# Designing a minibinder for a Verrucomicrobiota response regulator

The binder covers a largely helical surface of this response regulator, where lysines and arginines lie beside hydrophobic side chains and neighbouring loops. All structures and binding changes here are computed, not measured.

Target: MALQAGFVWDARVNHLPVIAILDDEPKLRKALRRLLVAHGFAVVTFEHGDDLILALSAQPLDCLLLDLHMESTNGFDVLEAIAARGITTPVVVITGHGEPDIASRVMAMGASSYLNKPVDESSLLAAIGEAIGTRSSSWKPPL

Starting 72-residue binder, the first template: MKKSIKEYQDEINEILDKAEEADPKDKEKYKKELEPLIKEFLENITEEDKQYPIYNRIQFDIKYFKYVLLPN

The predicted pose of the binder on its target:
């Protein structure tokens, strides 16, 4: 079963881009998941950085949305851990403050881009598409 | 009494959470509960409200309702 029909169907379903979200604000995390699912992405959410790092080490994910400012997890430490482990998942950083130097710092640590809150739908989708290399004229969003 | 935008967010989120976790036979009652609430929100939202992050979160929830929950 799993190696025949179930495995084959799971592989075809797994062709959807898989977006990870690491954010400790429950309502924002849910809203982001809902938006991305509505646009045809598969989504996995994380509240804690350690769980995310384990997941990224265990299987390929197409893009990570990373909130920098969480109470229990320092987003910069997550970026550093990703780089130290050689994880190549593109990272789109989300931050609530337009502090000077945040953009240059996260880009220097390997982020693909950063977005300020409030998260704009069009900007988010463009950032994800660019990060996974599919925003060119040859790729179209599932919706 | 007029609901605040935060009250709309809380009510919509609560019903969406229940709908997402409900057995298939129970999802229809939550869909029917959500439709008039969302319509009321859209009728009462002001241009000023659209400037705040809470509005964006509600719009993401509404898109999910329209494209994921309603059809399925």
């Amino acid at each position: 079963m799993a190696l025949q029909a179930g495995f084959v169907w799971d592989a075809r379903v797994n062709h959807l881009p898989v977006i990870a979200i690491l954010d400790d604000e429950p309502k924002l995390r849910k809203a982001l998941r809902r938006l991305l699912v509505a646009h045809g992405f598969a989504v996995v959410t994380f509240e804690h950085g350690d769980d995310l790092i384990l997941a990224l080490s265990a299987q390929p994910l197409d893009c990570l949305l990373l909130d920098l400012h969480m109470e229990s997890t320092n987003g910069f430490d997550v970026l550093e851990a990703i780089a130290a482990r050689g994880i190549t998942t593109p990272v789109v950083v989300i931050t609530g403050h337009g502090e000077p130097d945040i953009a240059s710092r996260v880009m220097a640590m390997g982020a693909s881009s950063y977005l300020n809150k409030p998260v704009d739908e069009s900007s988010l989708l463009a950032a994800i598409g660019e990060a996974i290399g599919t925003r060119s004229s040859s790729w179209k969003p599932p919706l | 009494m007029k609901k605040s935008i935060k009250e709309y967010q809380d009510e919509i989120n609560e019903i969406l959470d229940k709908a997402e976790e409900a057995d298939p036979k129970d999802k229809e009652k939550y869909k029917k509960e959500l439709e008039p609430l969302i319509k009321e929100f859209l009728e009462n939202i002001t241009e000023e409200d659209k400037q705040y992050p809470i509005y964006n979160r509600i719009q993401f929830d509404i898109k999910y309702f329209k494209y994921v929950l309603l059809p399925n």

Each mutant is compared with the template, the best design so far. Mutations always refer to the binder.

## 1. L16D

Problem: L16, in helix 1, packs against target R34. Would swapping the template for L16D improve predicted binding?

Solution: No, a large setback. No reliable pose emerges. Aspartate could pair with arginine, but apparently cannot replace leucine's nonpolar bulk.

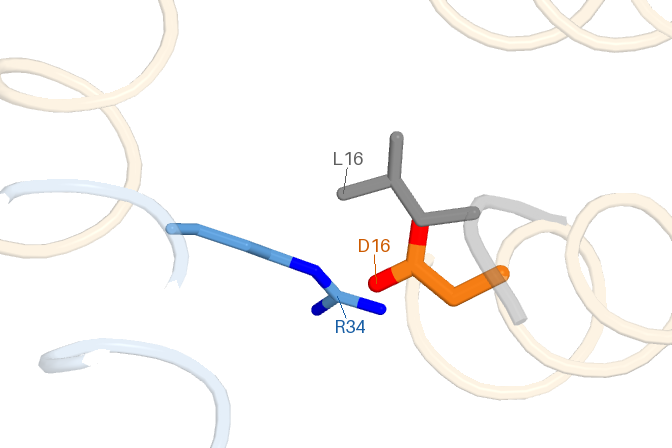
L16D overlaid on the template's pose near R34, with the old side chain gray, the new one orange and target residues blue. Each close-up shows one of several predicted models, with close polar atoms joined by dashes; some don't hold up in repeat predictions, and the text doesn't count them.

## 2. L16A

Problem: If we instead shorten that leucine against target R34 with L16A, should we expect improvement?

Solution: No, expect a steep decline. The model cannot place the binder confidently. Alanine adds no charge, so lost packing is the likely cause.

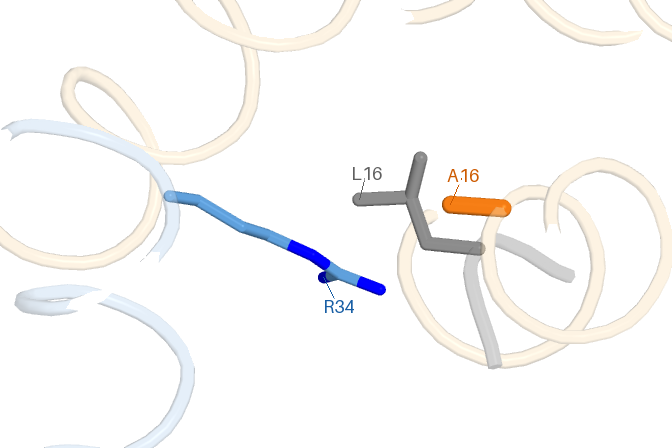
L16A beside target R34.

## 3. Y52K

Problem: Loop residue Y52 has no steady target contact. If I introduce Y52K, does predicted binding go down?

Solution: No, it goes up, and Y52K enters the template. K52 makes no steady contact either, but binder R57 gains a salt bridge to target E25, and binder Y64 packs on target V37. The benefit may be indirect.

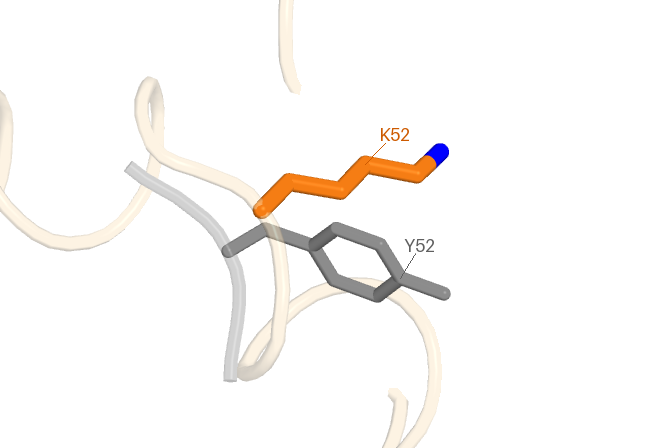
Y52K, with no target residue close enough to draw.

## 4. L16F, K63V, Y64F

Problem: L16 touches target R34. In helix 4, K63 pairs with target E121, and Y64 rests on target R34 and V37. Would L16F, K63V and Y64F together improve the prediction?

Solution: No, a large setback, with no dependable pose. Valine cannot keep the salt bridge, and position 16 already looks sensitive, but the effects cannot be separated.

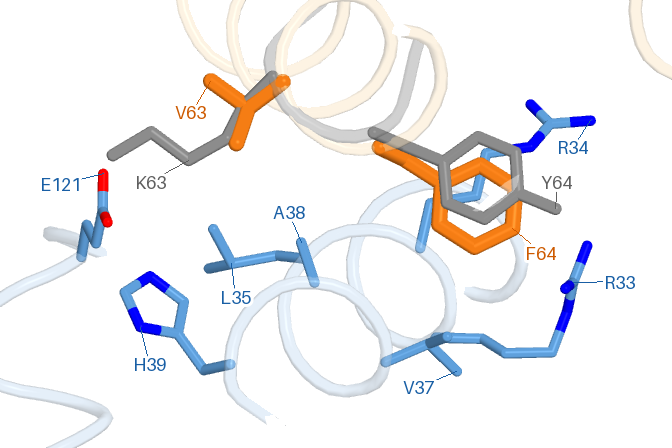
Y64F and K63V overlaid on the template's pose, near target R34, V37 and E121.

## 5. D61H

Problem: D61, in helix 4, forms a salt bridge with target R34. Should we expect D61H to improve the binder?

Solution: Yes, improvement expected, and D61H is kept. H61 hydrogen-bonds to target R34 and packs against it, K30 and A31. Binder R57 trades target E25 for K27, which binder N13 stops touching. The ring probably helps by covering more surface while keeping a polar link.

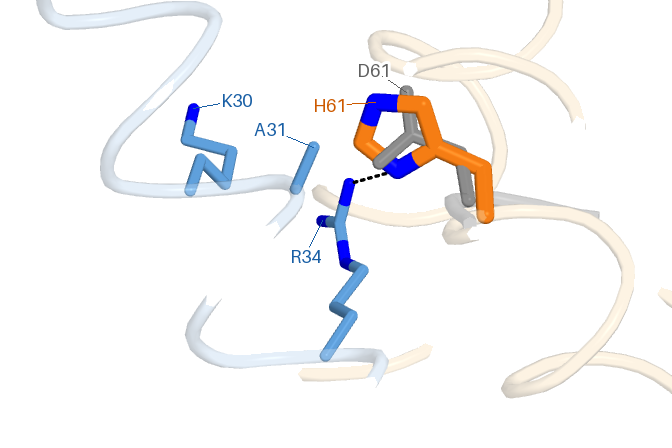
D61H with target K30, A31 and R34.

## 6. D17M, E20W, R57K

Problem: In helix 1, D17 pairs with target K30 and R34, and E20 with target R33 and R34. R57, in helix 4, lies against target K27, L28 and A31. With D17M, E20W and R57K, does predicted binding fall?

Solution: Yes, sharply, and the pose becomes uncertain. Removing acids that face a basic patch is a plausible cause, though no mutation is isolated.

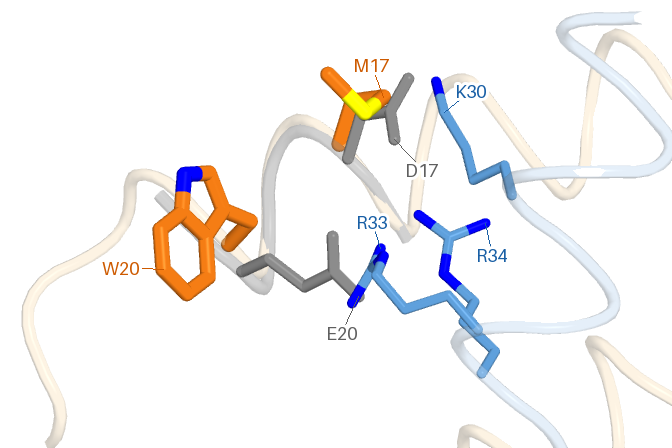
E20W and D17M overlaid on the template's pose, near target K30, R33 and R34.

## 7. E20Y

Problem: E20 bridges target R33 and R34. Would E20Y alone give a better predicted binder?

Solution: No, a large setback, leaving no convincing pose. Tyrosine can stack against arginine, but probably cannot make up for the lost charge pairing.

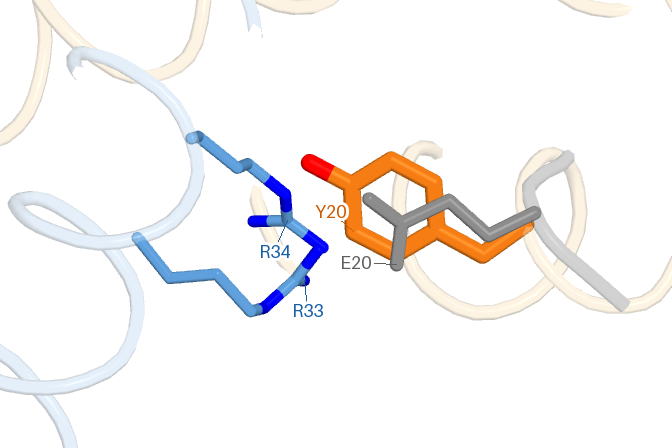
E20Y overlaid on the template's pose, near target R33 and R34.

## 8. R57E

Problem: R57 packs on target K27, L28 and A31. If we introduce R57E, should we expect improvement?

Solution: No, expect no meaningful change, so R57 stays. E57 still touches target L28 and A31, suggesting that the side chain's nonpolar stem matters more than its charge.

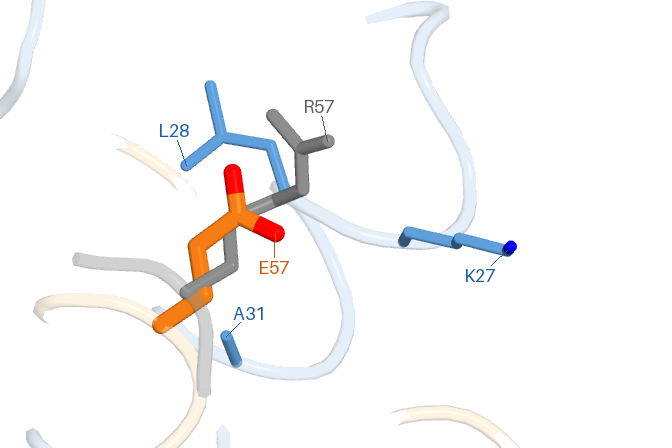
R57E with target K27, L28 and A31.

## 9. K6E, Q9E, I54T

Problem: In helix 1, K6 sits near the like-charged target K27, which Q9 only grazes. I54, in helix 4, has no steady target contact. With K6E, Q9E and I54T, does predicted binding go down?

Solution: No, it rises, and all three join the template. E9 forms a salt bridge with target K27, E6 and T54 make no steady contact, and binder P53 loosens from target P118. Replacing repulsion with attraction may explain the gain, but credit belongs to the set.

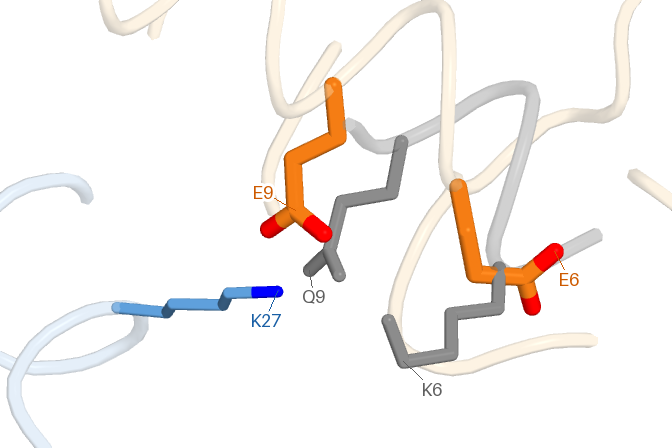
Q9E and K6E near target K27.

## 10. Y67E

Problem: Y67, in helix 4, just brushes target A38. Would switching to Y67E improve the prediction?

Solution: No, it is a lateral change and is not kept. E67 packs on target A38 and binder K63 reaches target H39, while binder D17 loses its packing on target K30. These shifts may cancel.

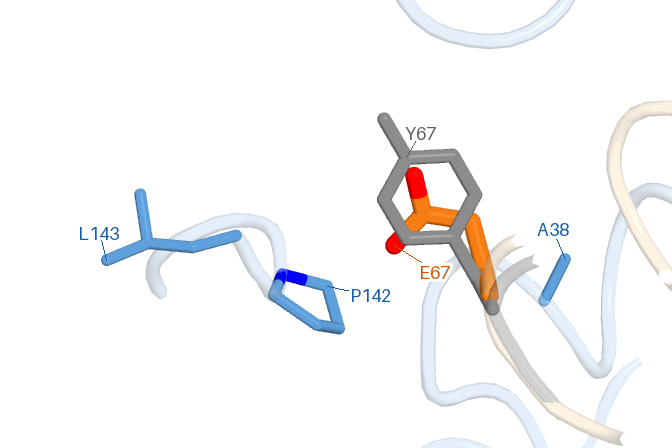
Y67E with target A38, P142 and L143.

## 11. E20R

Problem: E20 pairs with target R33 and R34. Should we expect E20R to improve the binder?

Solution: No, expect a severe decline. No trustworthy pose is found, probably because a positive charge now faces the target's arginines.

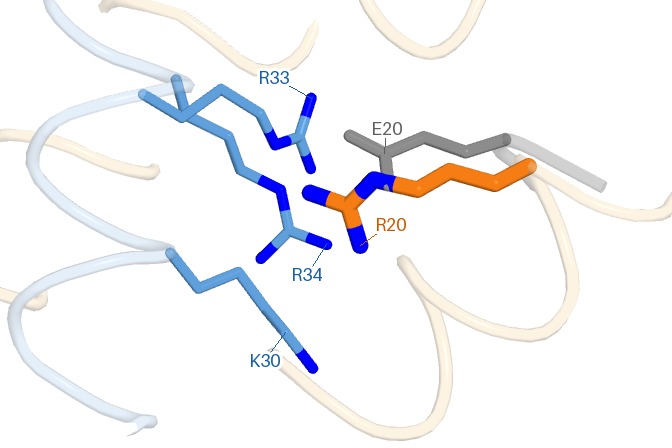
E20R overlaid on the template's pose, near target K30, R33 and R34.

## 12. E20L

Problem: If I replace the same acid facing target R33 and R34 using E20L, does predicted binding go down?

Solution: Yes, it drops. L20 has no steady target contact, and packing on target K30 passes from binder D17 to H61. Again, the missing negative charge seems responsible.

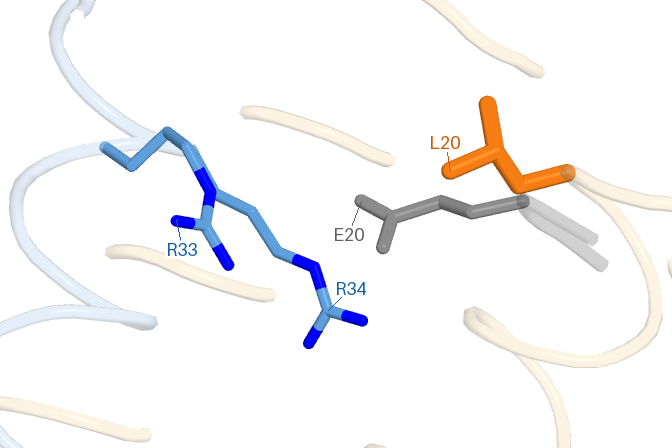
E20L near target R33 and R34.

## 13. E20D, P53A, K63M

Problem: E20 bridges target R33 and R34, and P53, in helix 4, skims target P118. K63 packs on target L35 and pairs with target E121. Would E20D, P53A and K63M improve predicted binding?

Solution: No, a setback. D20 pairs only with target R34, M63 touches target L35 and E121 without a salt bridge, and A53 still skims target P118. Shorter reach at 20 or lost charge at 63 could be responsible.

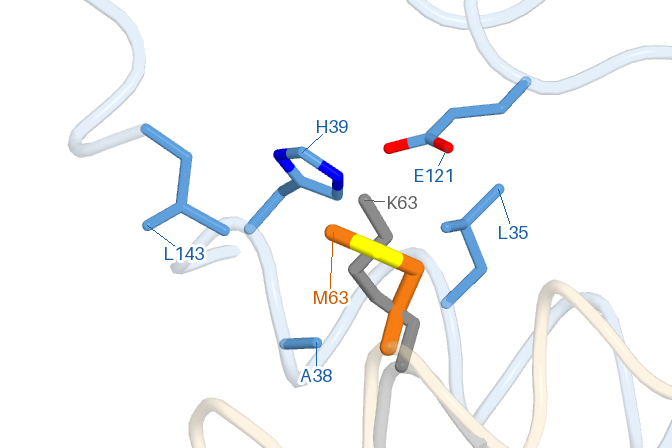
K63M with target L35, H39 and E121.

## 14. P53R

Problem: P53 makes only glancing contact with target P118. If we introduce P53R, should we expect improvement?

Solution: No, expect little change, so P53 stays. R53 packs on target K117, where like charges may offset the added contact.

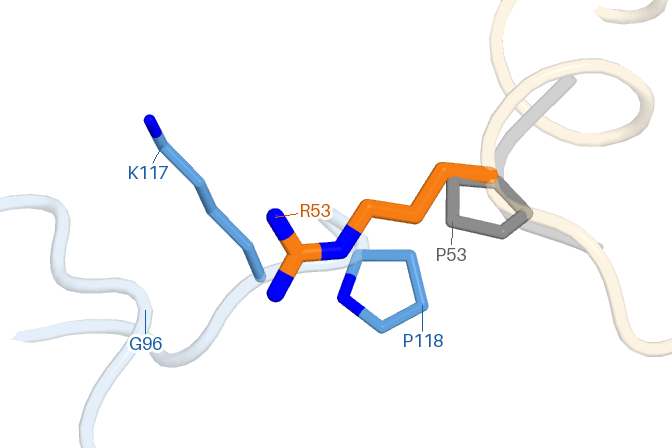
P53R with target G96, K117 and P118.

## 15. D10E, N13D, D17T

Problem: Along helix 1, D10 pairs with target K27, N13 hydrogen-bonds to target R34, and D17 bridges target K30 and R34. With D10E, N13D and D17T, does predicted binding fall?

Solution: No, it holds steady, and the template stands. E10 hardly reaches target K27, and T17 hydrogen-bonds to target R34. D13 takes over the salt bridges to target K30 and R34, so moving the acid one turn seems to compensate.

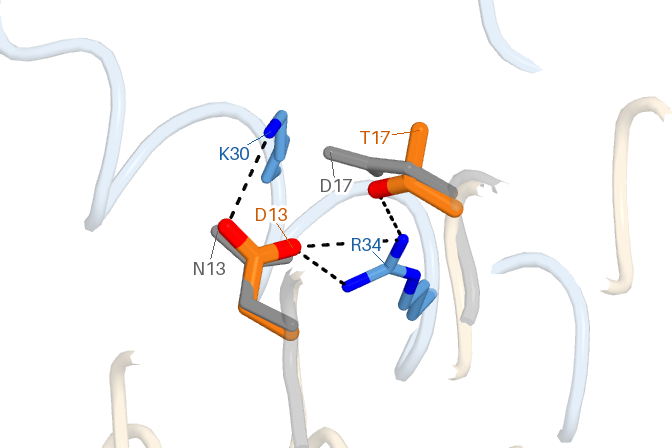
D17T and N13D with target K30 and R34.

## 16. D10L, N56V, V68L

Problem: D10 pairs with target K27. In helix 4, N56 packs on target P118 and hydrogen-bonds to the target V119 backbone, while V68 touches target V37 and A38. Would D10L, N56V and V68L improve the prediction?

Solution: No, a setback. L10 loses steady contact, V56 keeps only target P118, and L68 only target V37. Lost polar bonds may explain it, though no mutation is tested alone.

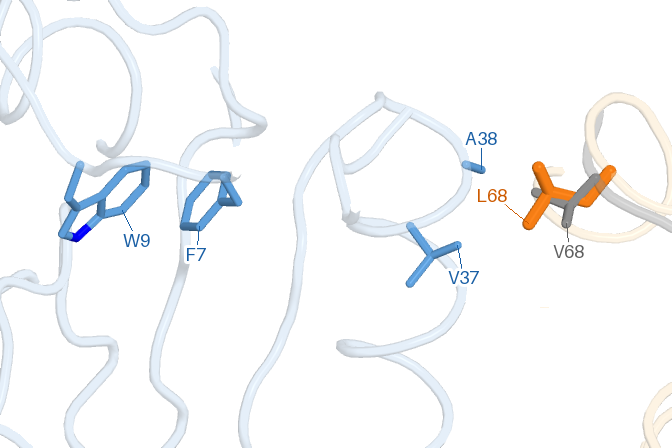
V68L with target F7, W9, V37 and A38.

## What this target wants

The best design is mutant 9, carrying K6E, Q9E, Y52K, I54T and D61H. Its modelled interface is confident, and it is predicted to bind far better than the start.

Final sequence: MKKSIEEYEDEINEILDKAEEADPKDKEKYKKELEPLIKEFLENITEEDKQKPTYNRIQFHIKYFKYVLLPN

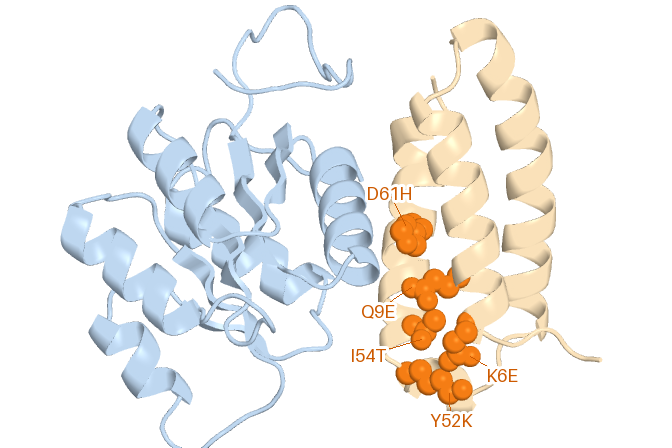
The final complex, with the target pale blue, the binder pale orange and side chains changed from the start as orange spheres.

The predictions favor an acidic helix 1: E9 and D10 facing target K27, an acid at 17 or 13 facing target K30 and R34, and glutamate at 20 facing target R33 and R34. They also favor leucine at 16 and histidine at 61, both against target R34.

In helix 4, the modelled interface relies on N56 bonding to the target V119 backbone, K63 pairing with target E121, and Y64 and V68 covering target V37. F60, never mutated, packs on target A31, L32 and L35. Positions 53, 57 and 67 appear more tolerant.

The predictions argue against shrinking or charging L16, replacing E20 with a neutral or positive residue, and trading polar partners for hydrophobic side chains.